Client: My target is an ArsR/SmtB family metalloregulator transcription factor from Thermodesulfobacteriaceae: MDLIRLTKVLKALSDPTRLEIVALLSFRPHCVCELVNIIGFSQPTISRHLQVLTDAGITSFEKSKFFIIYKLSPKDEFTHKILDTLLEELKKQGLYDEIISKTTPNSQFLFQSLKTNTLKEGGSA

My starting nanobody, numbered sequentially like the target, is: DVQLQESGGGLVQAGGSLRLSCAASGSISSFLSMGWWRQAPGKEREFVARIFSGGSTYLADSVKGRFTISIDSAENTLALQMNRLKPEDTAVYYCFAIGSDFYWGQGTQVTVSS

The predicted pose of the binder on its target:
């Protein structure tokens, strides 16, 4: 891990909206439409935040007909450890529960996309 | 890649208890979190419980006080202790894990008779 890579990960997490997105995606995958409704910013704004997270190797996405489904997908062990520490702190401070209260435990989109990918032979490379 | 294997499902009378287990092909300590989702016939899947790698837990309101989620690091398994079961708890229960990706098991059937 070089300093540029390290800095990119930390910069991506240094934003309240992106922390909220990370917490929501740690609960379950969400489509962009769900994140727009929960967080209350415009779709271009939410998409820009998601692009920053994806470019930093924190999130990934899959297209499912009419929806773009985002999920946590830490690229390396450092990113995994930082996310673990962040999420534990959010939980400790009561912020995780507050953020999760804004979403629903059910999503018809979650299992359509993930089930299809899980049932494929070892997923995509 | 990562494989999750659920066990411990079965038939139980209302008020009874069951303990579900989930074994992982890799080390459980390598995941951000693990947990359980469930799906009743004709319904959408719903969240049940999650445990973070640091030990913090989060449970759905419908199961708080009745279900307990835990990790046994020595056995490399995730467990869901289900007490005071109700007919509405009848579902297929899926183990899930978040690591380098989002992984699911194949599910185990829990049936609670009235």

Consultant: All the structures and binding outcomes here are computed rather than measured.

Client: So if I introduce F102V, does binding go down?

Consultant: Yes, it is predicted to drop. F102, in the nanobody's CDR3, rests against the target's P29 and L114. Valine probably lacks the reach to replace it, and the mutant cannot be placed reliably on the target. The starting design remains the incumbent.

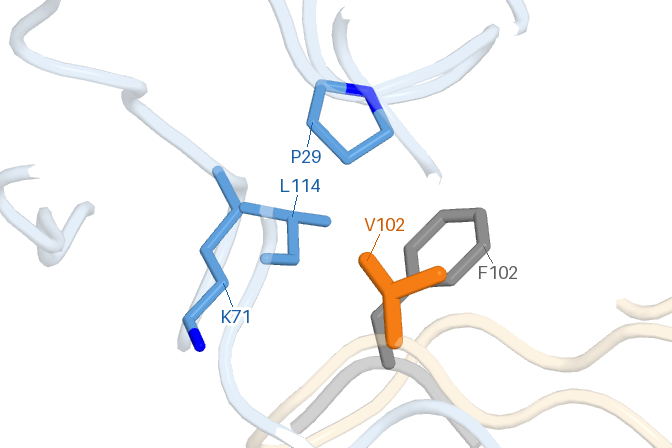
F102V near the target's P29, K71 and L114, with the old side chain gray, the new one orange and target residues blue. Each close-up shows one of several predicted models, with close polar atoms joined by dashes; the discussion ignores those that don't recur across predictions.

Client: What does F102W do to binding?

Consultant: It greatly strengthens predicted binding. Tryptophan keeps the target's P29, gives up L114 and adds S26, F27, R28 and K71. The broader ring seems to cover this patch better, even though the nanobody's W104 loses touch with target F111. This mutant becomes the incumbent.

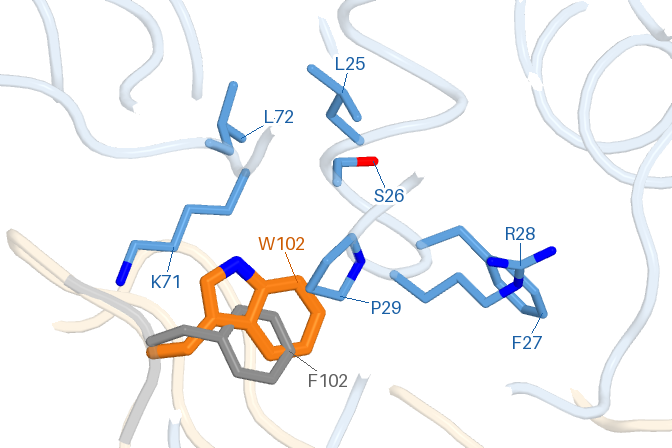
F102W with target residues L25 through P29, K71 and L72.

Client: Does I98R weaken binding?

Consultant: Yes, sharply in the prediction, with no trustworthy pose. I98 in CDR3 lies against the target's S26, and a long, charged side chain may be hard to accommodate there.

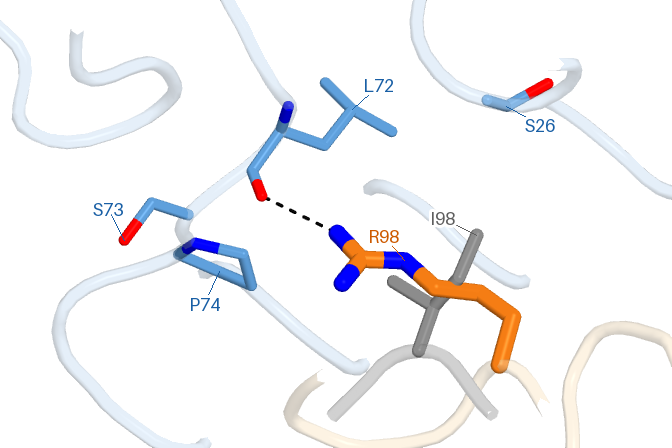
I98R beside the target's S26, L72, S73 and P74.

Client: If I introduce Y58K, does binding go down?

Consultant: Yes, predicted binding falls steeply and the pose becomes uncertain. Y58 in CDR2 nestles among the target's F27, Y96, D97 and I100. Lysine could in principle pair with D97, but probably cannot replace the ring's flat surface.

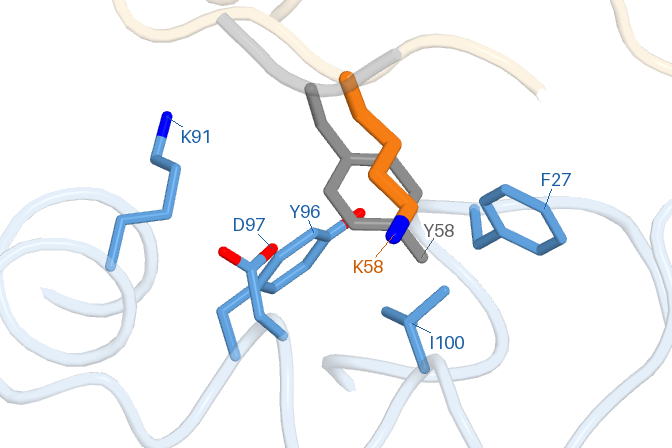
Y58K among the target's F27, Y96, D97 and I100.

Client: What does G54R/T57N do to binding?

Consultant: Nothing notable; predicted binding holds steady. In CDR2, G54 makes a backbone hydrogen bond to the target's E88. Arginine instead leans against E88, forms a salt bridge with D84 and hydrogen-bonds to T85. N57 preserves threonine's backbone bond to target K91. The added contacts bring no net gain, so the incumbent stays.

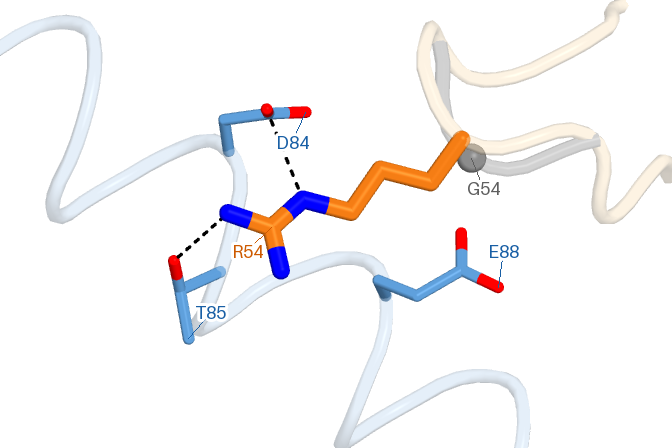
G54R with the target's D84, T85 and E88.

Client: Does Y58E/I98P weaken binding?

Consultant: Yes, severely in the model, which finds no dependable pose. Glutamate replaces the ring with a negative charge near the target's D97, while proline may distort CDR3 beside target S26. Either or both could be responsible.

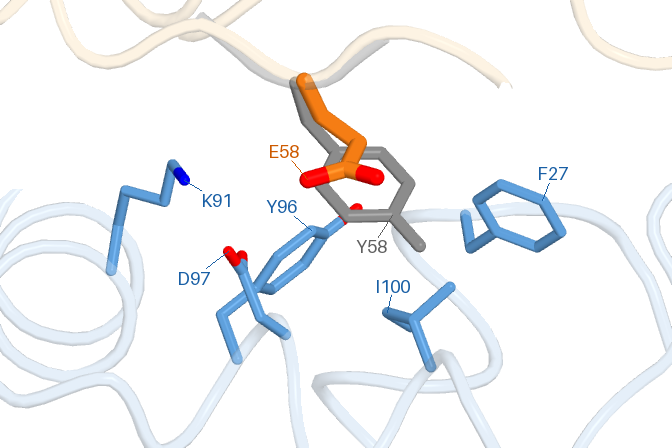
Y58E, with the mutant laid onto the earlier design's pose, near the target's F27, Y96, D97 and I100.

Client: So if I introduce S30R, does binding go down?

Consultant: No, it is expected to hold steady. This CDR1 position hydrogen-bonds to the target's H80 through its backbone with either residue, which probably explains why the side chain matters little. The incumbent keeps serine.

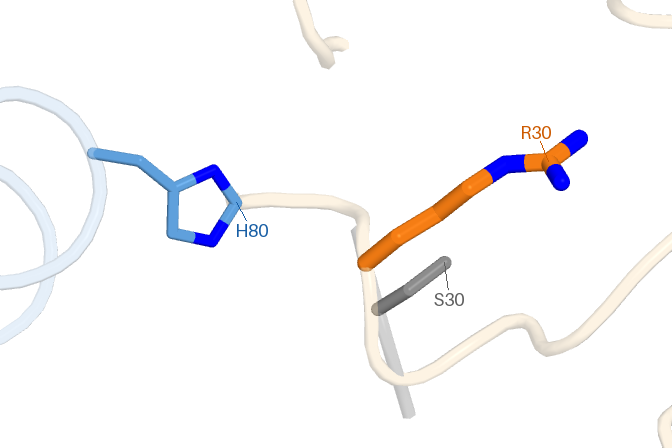
S30R beside the target's H80.

Client: What does G54E do to binding?

Consultant: It weakens predicted binding drastically, leaving no reliable pose. Where glycine's backbone bonds to the target's E88, there is now an acid close to both E88 and D84. Since the much larger arginine is tolerated alongside T57N, charge repulsion is a likelier cause than size.

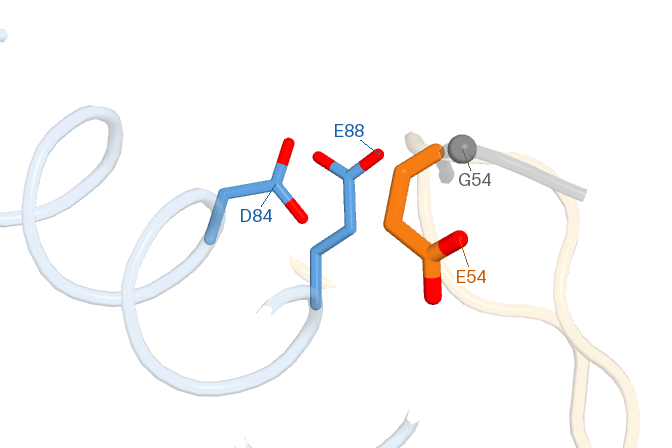
G54E near the target's D84 and E88.

Client: Does R50W weaken binding?

Consultant: Yes, the predicted loss is large. R50 in CDR2 hydrogen-bonds to the backbone of the target's S26 and to Y96. A rigid tryptophan probably cannot reproduce those bonds, and no convincing pose emerges.

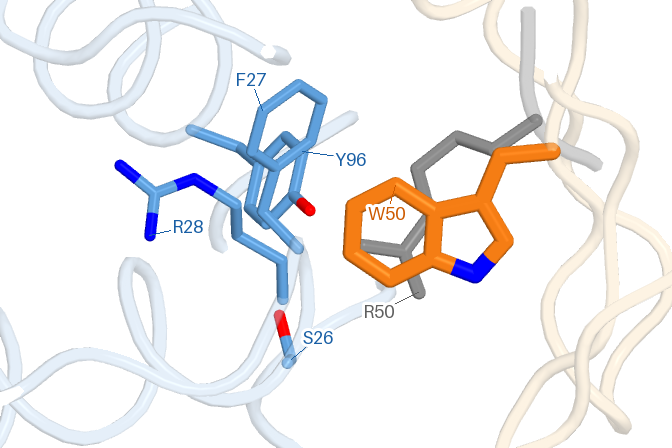
R50W with the target's S26, F27, R28 and Y96.

Client: If I introduce F31Q, does binding go down?

Consultant: No, it holds steady in the prediction. Either residue at this CDR1 position only grazes the target's H80, so there seems little to lose. The nanobody's neighboring L32 picks up target L72, to no evident benefit, and the incumbent stands.

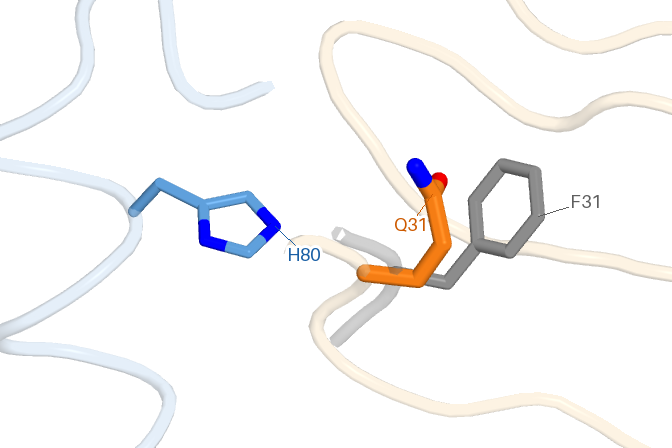
F31Q beside the target's H80.

Client: What does Y58R do to binding?

Consultant: It weakens predicted binding. Arginine forms a salt bridge with the target's D97 and keeps I100, but loses F27 and Y96, and the nanobody's F52 slips off target K91. It fares better than lysine, yet the charge pair apparently cannot repay the lost aromatic packing.

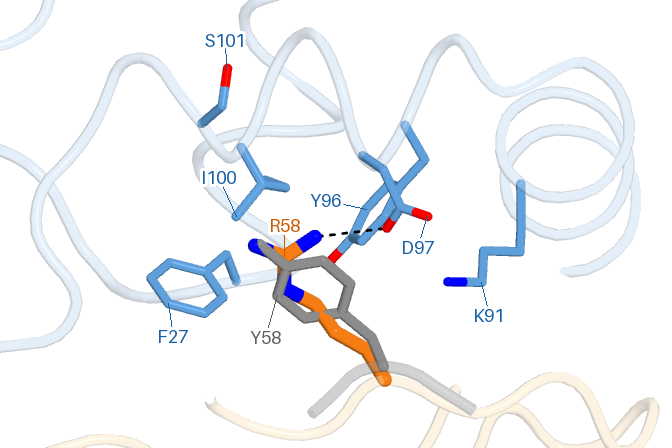
Y58R among the target's F27, Y96, D97 and I100.

Client: Does L32M weaken binding?

Consultant: No, it is predicted to strengthen it. L32 in CDR1 sits against the target's H80, L83 and D84. Methionine keeps those and also reaches P74, so a longer, more flexible nonpolar chain seems to fit better. The incumbent now carries F102W/L32M.

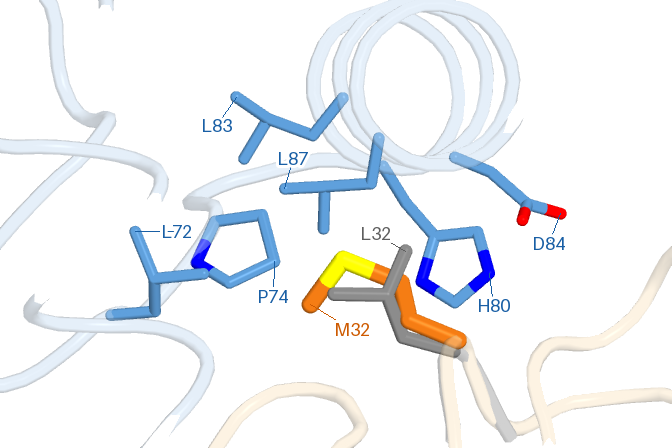
L32M with the target's P74, H80, L83 and D84.

Client: So if I introduce G54R by itself, does binding go down?

Consultant: No, computed binding stays about level. In the current incumbent, glycine only brushes the target's E88. Arginine lies against E88 and bonds to it through the backbone, but the earlier salt bridge to D84 is absent. With no gain, glycine stays.

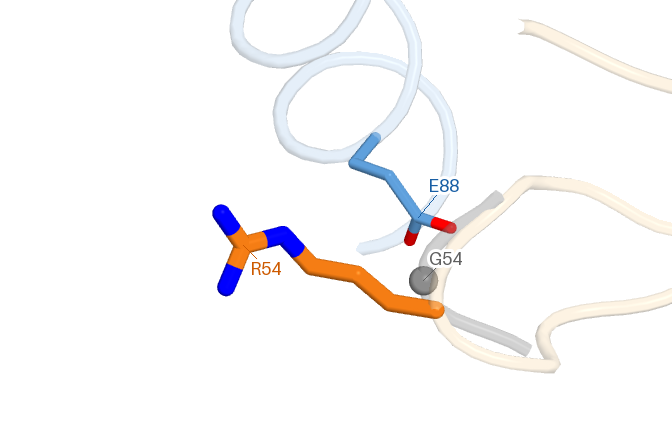
G54R beside the target's E88.

Client: What does S53R/G55L do to binding?

Consultant: It weakens predicted binding greatly, and the pose is in doubt. S53 hydrogen-bonds to the target's D84, while G55 skims E88. Arginine may crowd the serine's site, or leucine may strain the CDR2 turn; this mutant cannot separate the two.

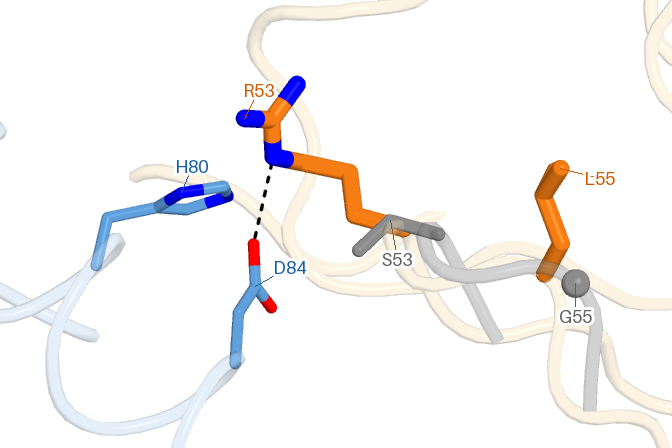
S53R/G55L with the target's H80 and D84.

Client: Does I98Q weaken binding?

Consultant: Yes, in the prediction it does. Isoleucine now touches the target's S26 only lightly, and glutamine makes faint contact with L25, S26 and L72. The contacts don't explain the loss, although together with the arginine result it suggests a preference for a compact nonpolar residue.

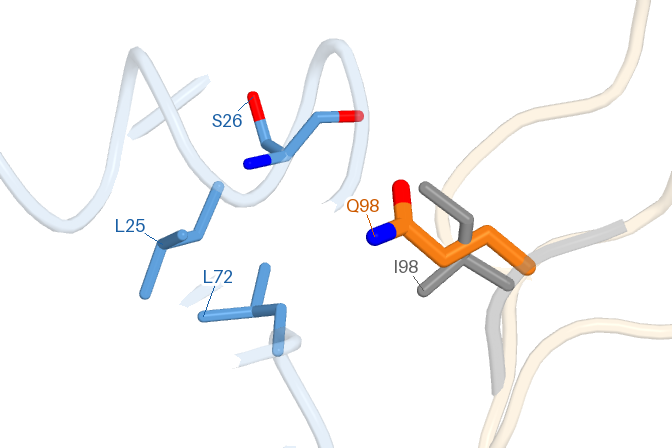
I98Q near the target's L25, S26 and L72.

Client: If I introduce F31N, does binding go down?

Consultant: No, it is expected to stay much the same. In place of phenylalanine's glancing contact, asparagine makes a backbone hydrogen bond to the target's H80 and touches K81. The position again looks tolerant, and the incumbent is unchanged.

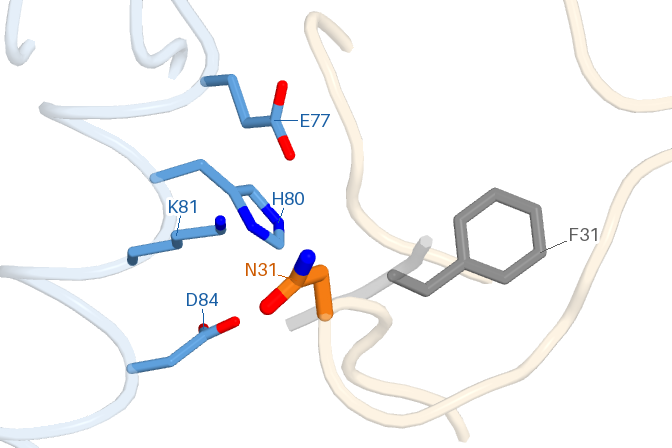
F31N, with the old binder laid onto the new pose, near the target's E77, H80, K81 and D84.

Client: What does T57D/S100F do to binding?

Consultant: It strengthens predicted binding. D57 retains the backbone hydrogen bond to the target's K91. In CDR3, serine's backbone bond to target S73 gives way to a phenylalanine lying across P74, D76, E77 and H80. That packing could help, as could an acid near K91, but neither substitution is tried alone. Both join the incumbent.

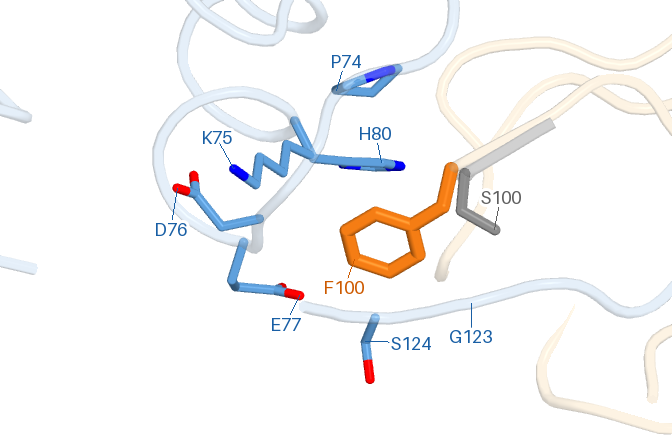
S100F with the target's P74, D76, E77 and H80.

Client: Does S33Q weaken binding?

Consultant: No, the model has it strengthening. S33 in CDR1 has no stable contact, whereas glutamine just reaches the target's S26, L87 and Y96. The nanobody's R50 also gains packing and a backbone hydrogen bond with target F27, and its R45 meets target L114, so the benefit may be partly indirect. S33Q goes into the incumbent.

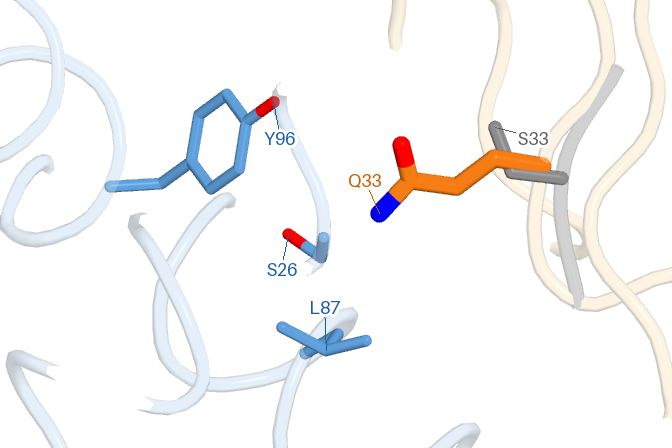
S33Q near the target's S26, L87 and Y96.

Client: So if I introduce S53T/Y58Q, does binding go down?

Consultant: Yes, it is predicted to drop. Threonine keeps serine's hydrogen bond to the target's D84 but loses the bonds to E88. Glutamine turns tyrosine's firm contact with target Y96, D97 and I100 into a loose one. Either could contribute, and neither is kept.

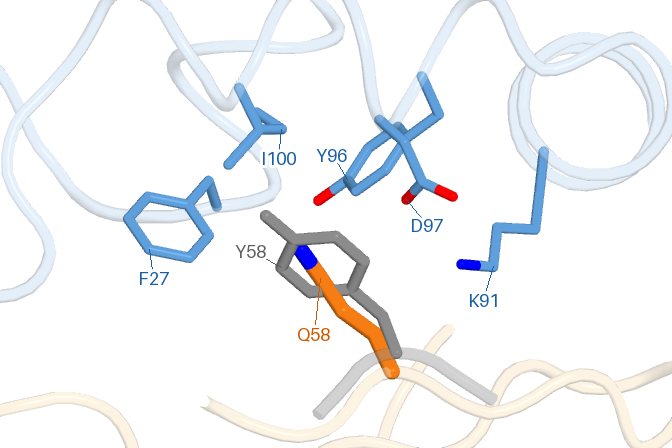
Y58Q among the target's F27, K91, Y96, D97 and I100.

Client: Which design comes out best overall?

Consultant: The one carrying L32M/S33Q/T57D/S100F/F102W, which has a confidently modelled interface and far stronger predicted binding than the start: DVQLQESGGGLVQAGGSLRLSCAASGSISSFMQMGWWRQAPGKEREFVARIFSGGSDYLADSVKGRFTISIDSAENTLALQMNRLKPEDTAVYYCFAIGFDWYWGQGTQVTVSS

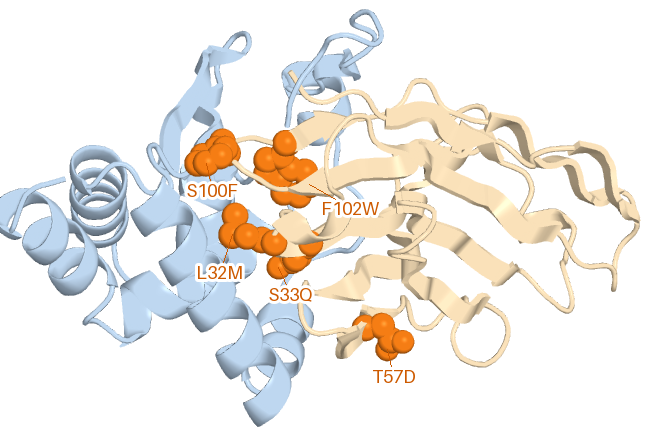
The final complex, with the target pale blue, the nanobody pale orange and the side chains that differ from the start as orange spheres.

Client: What does this target want from a binder?

Consultant: The predictions favor broad aromatic and nonpolar contact. On the nanobody, that means tryptophan at 102 over the target's S26 to P29 and K71, tyrosine at 58 against Y96, D97 and I100, and methionine at 32 by P74, H80 and L83. Isoleucine is preferred at 98, and phenylalanine at 100 is favored at least in combination with D57.

They also favor keeping the polar anchors: nanobody R50 to the backbone of target S26 and F27, and nanobody S53 to target D84 and E88, with glutamine at 33 helping nearby. The nanobody's D101 salt bridge to target K71 and its framework contacts through W37, F47 and W104 are present at both start and finish, though no mutant probes them. Nanobody positions 30 and 31 tolerate the substitutions tried.

The predictions argue against shrinking nanobody position 102, trading the Y58 ring for a charge, replacing R50 with tryptophan, putting a long polar residue at 98, enlarging 53 and 55 together, or placing an acid at 54 beside the target's D84 and E88. A new salt bridge alone is no reason to expect a gain, especially when it costs aromatic packing.